# Substitutions in a nanobody designed against a Bacteroidota nucleotidyltransferase

The target is a polymerase beta nucleotidyltransferase domain-containing protein from Bacteroidota.

Target sequence: MIHRSLQKYLPQMISLFKKHKVKNAYVFGSAVTGNFNEKSDVDFLVNLNEGLDPVDAGEHLWDLADELEELLNRKIDLLTERSLKNPFFIKELSETKVVIYG

Starting nanobody, numbered sequentially along its chain: EVQLVESGGGLVKPGGSLRLSCAASGFTIDDYNMAWFRQAPGKEREFVSAIHSDGSLVYARSVKGRFTISRDNAKNSLYLQMNSLRAEDTAVYYCAAGESFRGSPNTEHYQYWGQGTLVTVSS

Computed backbone of the complex, before any changes:
Amino acid sequence: MIHRSLQKYLPQMISLFKKHKVKNAYVFGSAVTGNFNEKSDVDFLVNLNEGLDPVDAGEHLWDLADELEELLNRKIDLLTERSLKNPFFIKELSETKVVIYG
Amino acid sequence: EVQLVESGGGLVKPGGSLRLSCAASGFTIDDYNMAWFRQAPGKEREFVSAIHSDGSLVYARSVKGRFTISRDNAKNSLYLQMNSLRAEDTAVYYCAAGESFRGSPNTEHYQYWGQGTLVTVSS
Repeated sequence: MIHRSLQKYLPQMISLFKKHKVKNAYVFGSAVTGNFNEKSDVDFLVNLNEGLDPVDAGEHLWDLADELEELLNRKIDLLTERSLKNPFFIKELSETKVVIYG
Repeated sequence: EVQLVESGGGLVKPGGSLRLSCAASGFTIDDYNMAWFRQAPGKEREFVSAIHSDGSLVYARSVKGRFTISRDNAKNSLYLQMNSLRAEDTAVYYCAAGESFRGSPNTEHYQYWGQGTLVTVSS
């Protein structure tokens, strides 16, 4: 379960994910491990719909990140599964990430 | 040791084309978000284009449709094909590499930078 302070933004986050062609989204890091406070970054892992033109994909990701930061009033990290290369990080992520959309 | 070395800058007339190259060593470019920035005299360094490790692309509005970013993983090189060049494209162009995707167009998200290559667009 994601941190309580983020749960109230779920409807708006879901609206942004739909706007930006997100297939599914996860939160990981401190927002799901319990060391979360008002200064913490929020870490997102997203997958976009298949078949997007690479420019459309890049623009959606950058716009989504900006809009999430504005919504949540804090820094966020936004990663895609396709960008992940480190097997230790992939394993850790698979064990700790929480589904928030899709 | 990480190195980014740009080449391909020069003098070109308006409407012309140039292709910039950036040879990377010390890391594999498809593991990084790669970008081009530029800095005109008296201006701040500004974002031009990025190709992310997942293959997604971003272009600044001022260059979209005229510039094409690409990479060649076999040569570990980043490219910028610049077409329909204008006087306002005159700048030093920098290759950059960053570990995470975060906001746009923020230079603070890029840890490695090349020395720059000068592009002058003039009649």

All structures and outcomes are computed rather than measured, with each effect drawn from a comparison of predicted interfaces.

## 1. S56E/S104V

Binder S56 in CDR2 rests against target A57, while S104 in CDR3 only grazes target W62 and D66. Benchmarked against the starting design, S56E/S104V ranks far lower for predicted binding and is dropped. The mutant cannot be placed reliably on the target, so its contacts offer no explanation. A charge beside the nonpolar A57 may be costly, but neither substitution is isolated.

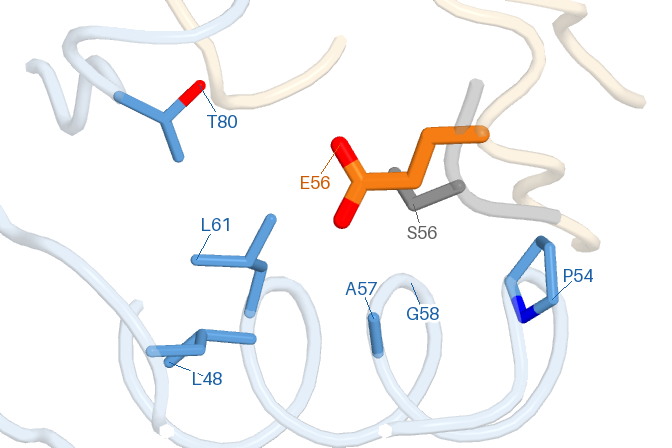
Binder S56E near target P54, A57 and L61, with the old side chain gray, the new one orange and target residues blue. Each close-up shows one of several predicted models, with close polar atoms joined by dashes; the discussion ignores those that don't recur across predictions.

## 2. S56I/V58F

In the binder's CDR2, S56 touches target A57, and V58 lies against target G58 and W62. Under S56I/V58F, predicted binding is far better, and this mutant becomes the best design so far. Both new side chains keep those contacts and also reach target L61, although binder H52 loses its hydrogen bond and packing with W62. Fuller burial of this hydrophobic helix face probably explains the gain, which belongs to the pair.

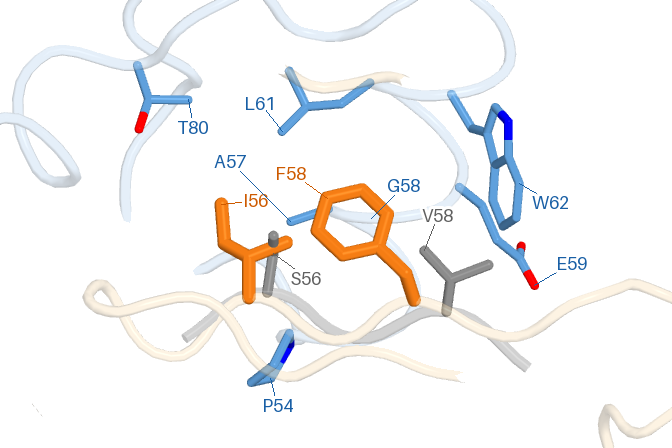
Binder S56I/V58F beside target A57, G58, L61 and W62.

## 3. S53W/F101L

Binder S53 in CDR2 brushes target S83 and K85, and F101 in CDR3 has marginal contact with target L78 and L79. Judged against the best design so far, S53W/F101L confers greatly diminished predicted binding and is not kept. W53 hydrogen-bonds to the backbone of target S83 and lies along S83, L84 and K85. L101 meets target L79 and F89, and binder D31 gains a salt bridge with K85. These added contacts do not explain the loss.

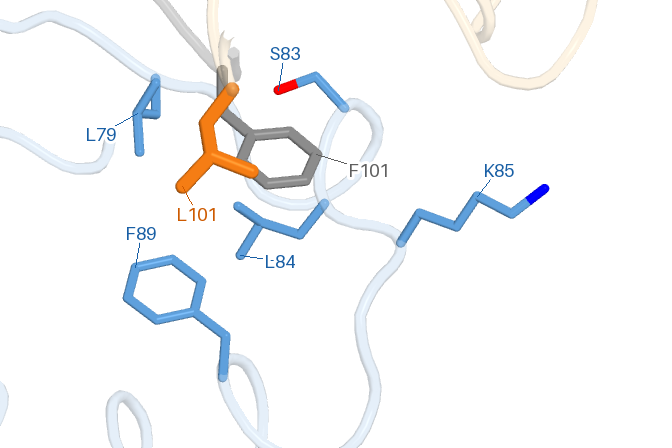
Binder F101L near target L79, L84 and F89.

## 4. D54T

Binder D54 in CDR2 hydrogen-bonds to target T80 and sits against R82 and S83. In silico, D54T should lower affinity sharply, so aspartate stays. Threonine still touches R82 and S83 but misses the bond to T80, and binder R102 loses its salt bridge with target D77. The branched side chain may fit this polar site poorly, with effects beyond the missing hydrogen bond.

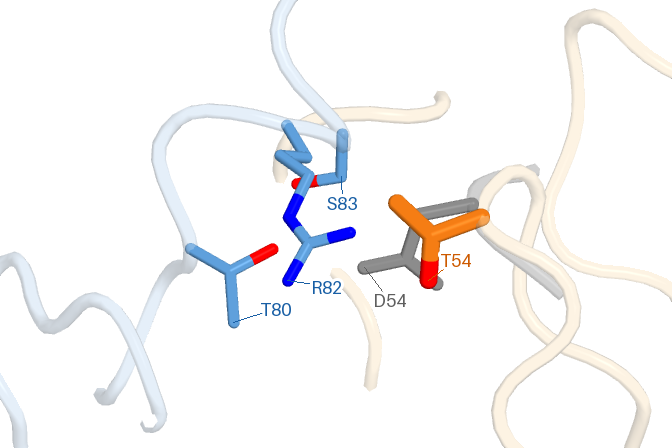
Binder D54T beside target T80, R82 and S83.

## 5. H52Q

Binder H52 in CDR2 has no consistent target contact in the S56I/V58F background. The H52Q mutant is predicted to be a better binder and becomes the best design so far. Glutamine hydrogen-bonds to target T80 and contacts S83. Its flexible, neutral amide probably reaches a polar partner that the more rigid histidine misses.

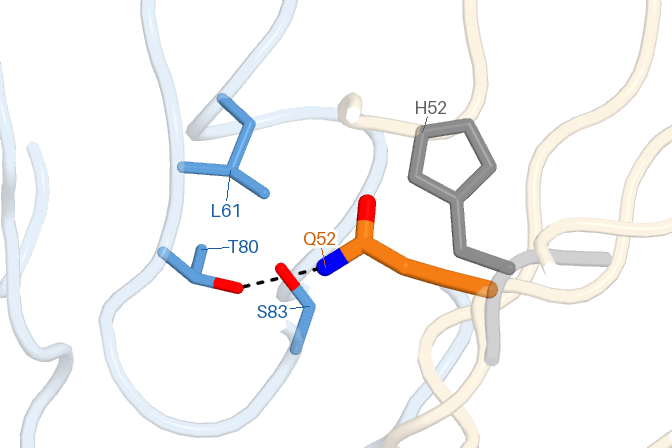
Binder H52Q near target L61, T80 and S83.

## 6. I56M/R102M

Binder I56 contacts target A57 and L61. R102 in CDR3 forms a salt bridge with target D77 and lies against L78, hydrogen-bonding to its backbone. With I56M/R102M in place, the binder is predicted to fall far short of the best design so far, and both are discarded. M56 adds target L48, M102 touches target L61, W62, A65 and L78, and binder F101 reaches D77. The new nonpolar contacts may not repay the lost polar bonds, or the flexible methionine may suit position 56 less well than isoleucine.

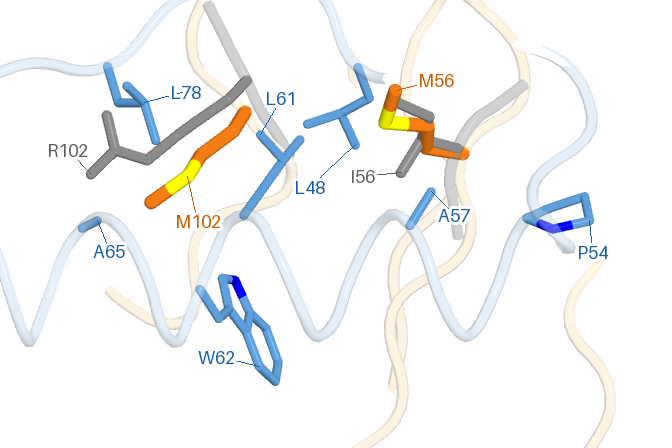
Binder I56M/R102M among target L48, A57, L61, W62, A65 and L78.

## 7. Q52E/P105D

Binder Q52 bonds to target T80 and touches S83, while P105 in CDR3 leans on target W62. Benchmarked against the best design so far, Q52E/P105D ranks lower for predicted binding and is dropped. E52 has no lasting contact, D105 stays against W62, and the salt bridge from binder R102 to target D77 disappears. Charged glutamate cannot donate a hydrogen bond as glutamine does, which may matter at T80, though a charge against tryptophan could also contribute.

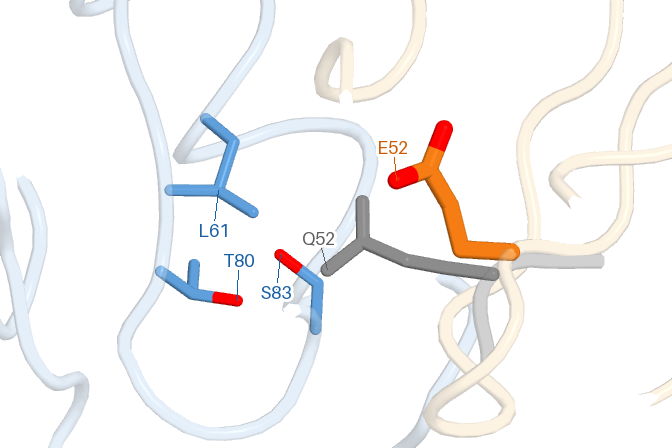
Binder Q52E near target L61, T80 and S83.

## 8. D54T/R102F

Binder D54 engages target T80, R82 and S83, and binder R102 engages target D77 and L78. Under D54T/R102F, modelled binding is worse, and neither substitution is retained. F102 exchanges the arginine's polar bonds for packing against target L61 and L78. Neither T54 nor binder Q52 bonds to T80, and binder S53 loses its hydrogen bond to the S83 backbone. Disruption of this CDR2 network is a plausible cause, consistent with the result for D54T alone.

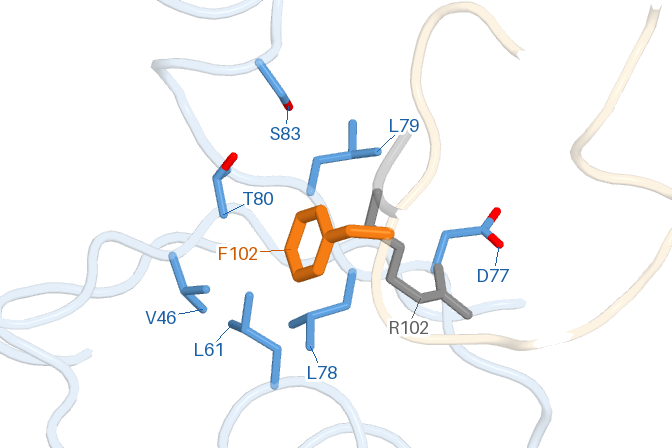
Binder R102F near target L61, D77 and L78.

## 9. S100L/R102G

In the binder's CDR3, S100 has no regular partner, whereas R102 holds target D77 and L78. Judged against the best design so far, S100L/R102G confers improved predicted binding, and both substitutions are carried forward with H52Q/S56I/V58F. L100 settles against target L79 and F89, and binder F101 gains contact with D77. G102 makes no persistent contact, and binder P105 leaves target W62. The new hydrophobic packing, perhaps helped by glycine's flexibility, seems to outweigh the lost salt bridge, but the two contributions cannot be separated.

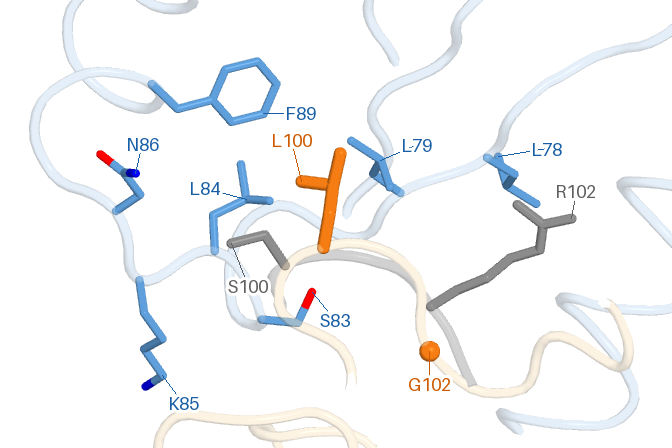
Binder S100L/R102G near target L78, L79 and F89.

## 10. L57I

Binder L57 in CDR2 covers target P54 and V55 and shares a backbone hydrogen bond with P54. In silico, L57I should leave affinity about the same, and leucine is retained. Isoleucine reproduces all of these contacts, although binder Q52 slips off target S83. The backbone bond needs no particular side chain, and the two hydrophobic isomers appear to cover the site similarly.

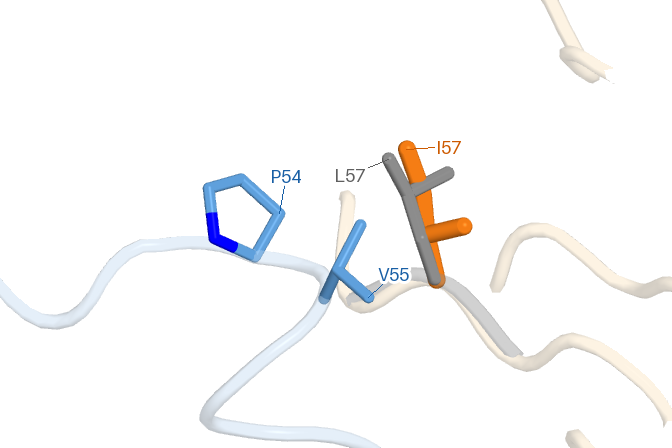
Binder L57I beside target P54 and V55.

## 11. D54S/F101H

Binder D54 bonds to target T80 beside R82 and S83, and F101 now lies against target D77 and L79. The D54S/F101H mutant is expected to bind on par with the best design so far and is not adopted. S54 keeps the packing but loses the T80 bond, H101 adds a hydrogen bond to D77, and binder L100 loses contact with L79. The gains and losses may cancel, or the small serine may be easier to accommodate than threonine.

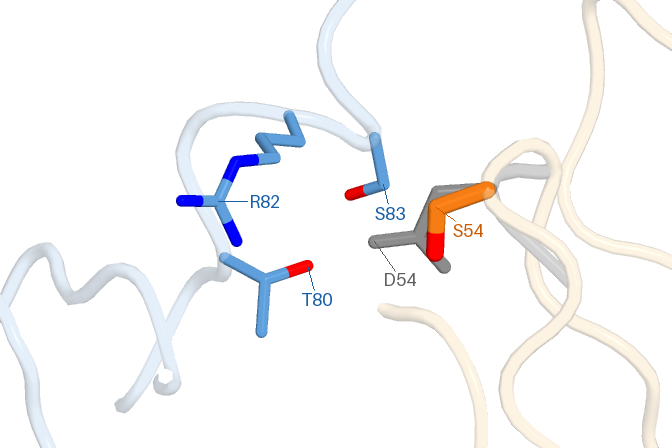
Binder D54S beside target T80, R82 and S83.

## 12. Q52H/F58V

This mutant restores the starting residues at binder Q52, which contacts target T80 and S83, and binder F58, which contacts target G58, L61 and W62. With Q52H/F58V in place, the modelled binder appears to underperform the best design so far by a wide margin, and the reversions are dropped. H52 lacks the T80 bond and V58 falls short of L61. Binder D54 also leaves S83, and the backbone of binder G103 loses its hydrogen bond to W62. These losses apparently outweigh a new salt bridge from binder R61 to target D63 and a hydrogen bond from binder H109 to target D77.

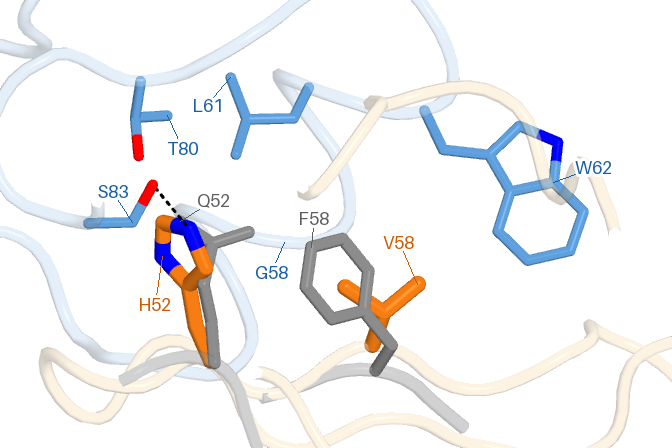
Binder Q52H/F58V near target G58, L61, W62, T80 and S83.

## 13. D30E/L57S

Binder D30 in CDR1 skims target K85, and binder L57 covers target P54 and V55. Benchmarked against the best design so far, D30E/L57S ranks lower for computed binding and is set aside. E30 remains peripheral, and binder S53 gains contact with K85. S57 keeps the backbone bond to P54 but no longer covers P54 or V55. That lost hydrophobic packing is the likelier cause, though it is not tested alone.

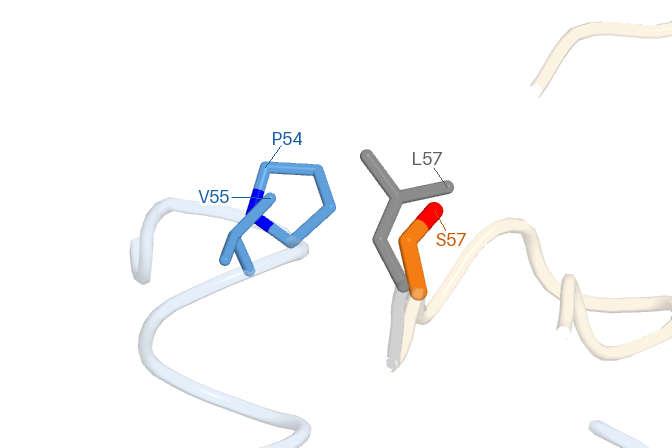
Binder L57S beside target P54 and V55.

## 14. I56S/L57D

Binder I56 contacts target A57 and L61, and its neighbour L57 contacts target P54 and V55. Under I56S/L57D, predicted binding is far worse, and the mutant is discarded. No dependable arrangement of the complex emerges, so the new contacts are unknown. Placing a small polar residue and a charged one here plausibly strips away hydrophobic packing along the target helix.

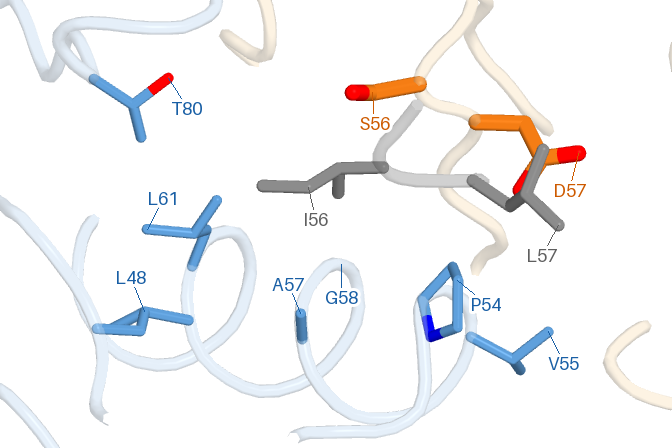
Binder I56S/L57D near target P54, V55, A57 and L61.

## 15. L57I/G103A

Binder L57 sits on target P54 and V55, while the backbone of G103 in CDR3 hydrogen-bonds to target W62. Judged against the best design so far, L57I/G103A confers diminished predicted binding and is not kept. I57 preserves its contacts, but A103 only grazes W62, which binder P105 now touches. Binder L100 loses target L79 and F89, and binder F101 loses target D77. Because L57I alone is about neutral, G103A is the probable cause, perhaps because its methyl group reshapes the loop.

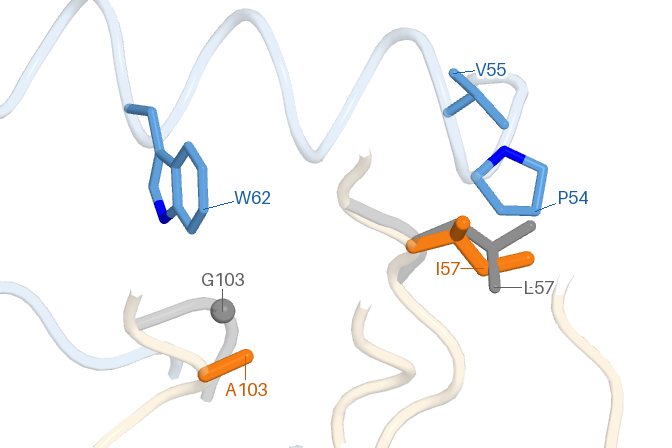
Binder L57I/G103A near target P54, V55 and W62.

## 16. L57N/Y59V

In the binder's CDR2, L57 and Y59 both touch target V55, and L57 also engages target P54. In silico, L57N/Y59V should lower affinity, so neither is adopted. Both new residues keep the same partners, while binder L100 loses target L79. The contacts explain little, but a polar asparagine and a smaller valine may bury this nonpolar patch less effectively.

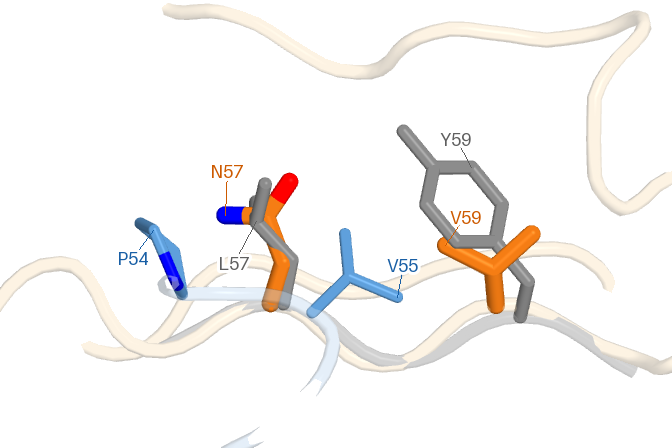
Binder L57N/Y59V beside target P54 and V55.

## 17. F101R

Binder F101 lies against target D77 and L79. The F101R mutant is predicted to bind about as well as the best design so far, and phenylalanine stays. Arginine forms a salt bridge with D77, but both it and binder L100 lose contact with L79. The charge pair seems to offset the lost packing without a net gain.

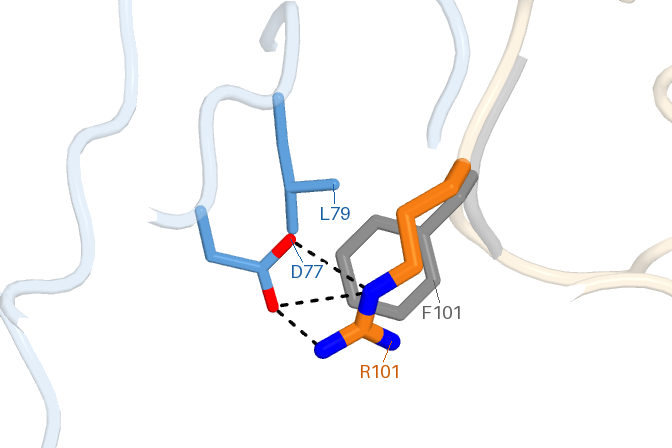
Binder F101R beside target D77 and L79.

## 18. Y59R/L100Y

Binder Y59 touches target V55, and binder L100 rests on target L79 and F89. With Y59R/L100Y in place, predicted binding falls far below that of the best design so far, and the mutant is dropped. R59 trades V55 for a salt bridge with target E59, and Y100 keeps F89 but exchanges L79 for target N86. Binder H109 gains a hydrogen bond to target D77. The polar gains probably fail to replace the hydrophobic contacts, though either substitution could dominate.

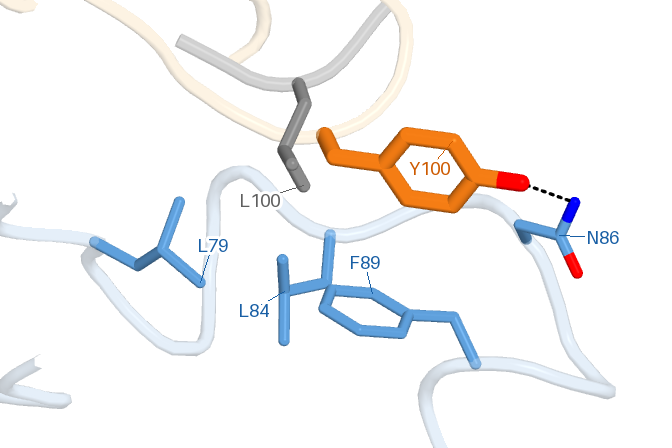
Binder L100Y near target L79, N86 and F89.

## Final design and target preferences

The best design overall is H52Q/S56I/V58F/S100L/R102G, reached in mutant 9. Its predicted binding is far better than that of the starting design, and its interface is modelled with confidence.

Final sequence: EVQLVESGGGLVKPGGSLRLSCAASGFTIDDYNMAWFRQAPGKEREFVSAIQSDGILFYARSVKGRFTISRDNAKNSLYLQMNSLRAEDTAVYYCAAGELFGGSPNTEHYQYWGQGTLVTVSS

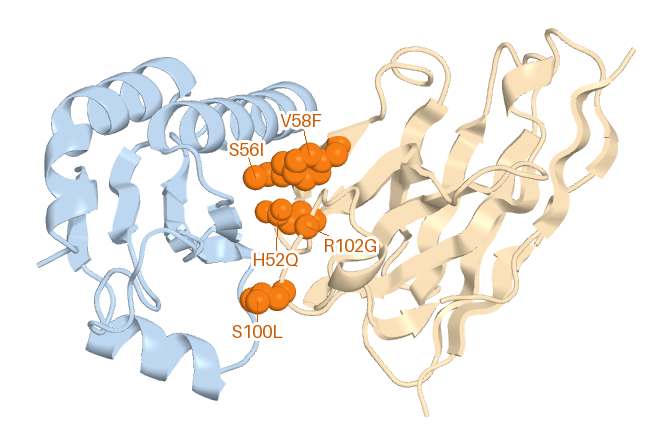
The final complex, with the target pale blue, the binder pale orange and side chains that differ from the start as orange spheres.

The predictions favor a hydrophobic CDR2 surface along the target helix from P54 to W62. Binder I56 and F58 together reach target L61, leucine or isoleucine at 57 covers target P54 and V55, and Y59 adds to the cover of V55. From the binder framework, F47 meets target W62 and K64 pairs with target E59, although neither is varied. Beside target T80 and S83, the favored binder residues are polar: a neutral amide at 52, serine at 53 and aspartate at 54, where serine is tolerated alongside F101H.

In CDR3, the predictions favor leucine at 100 against target L79 and F89, paired with glycine at 102, and glycine at 103 for the backbone bond to target W62. Position 101 is more permissive, accepting phenylalanine, arginine or, with D54S, histidine. They disfavor threonine at 54 and alanine at 103. On the evidence of paired substitutions, they also disfavor charged or small polar residues at 56 and 57, and trading hydrophobic contacts at 59 and 100 for polar ones.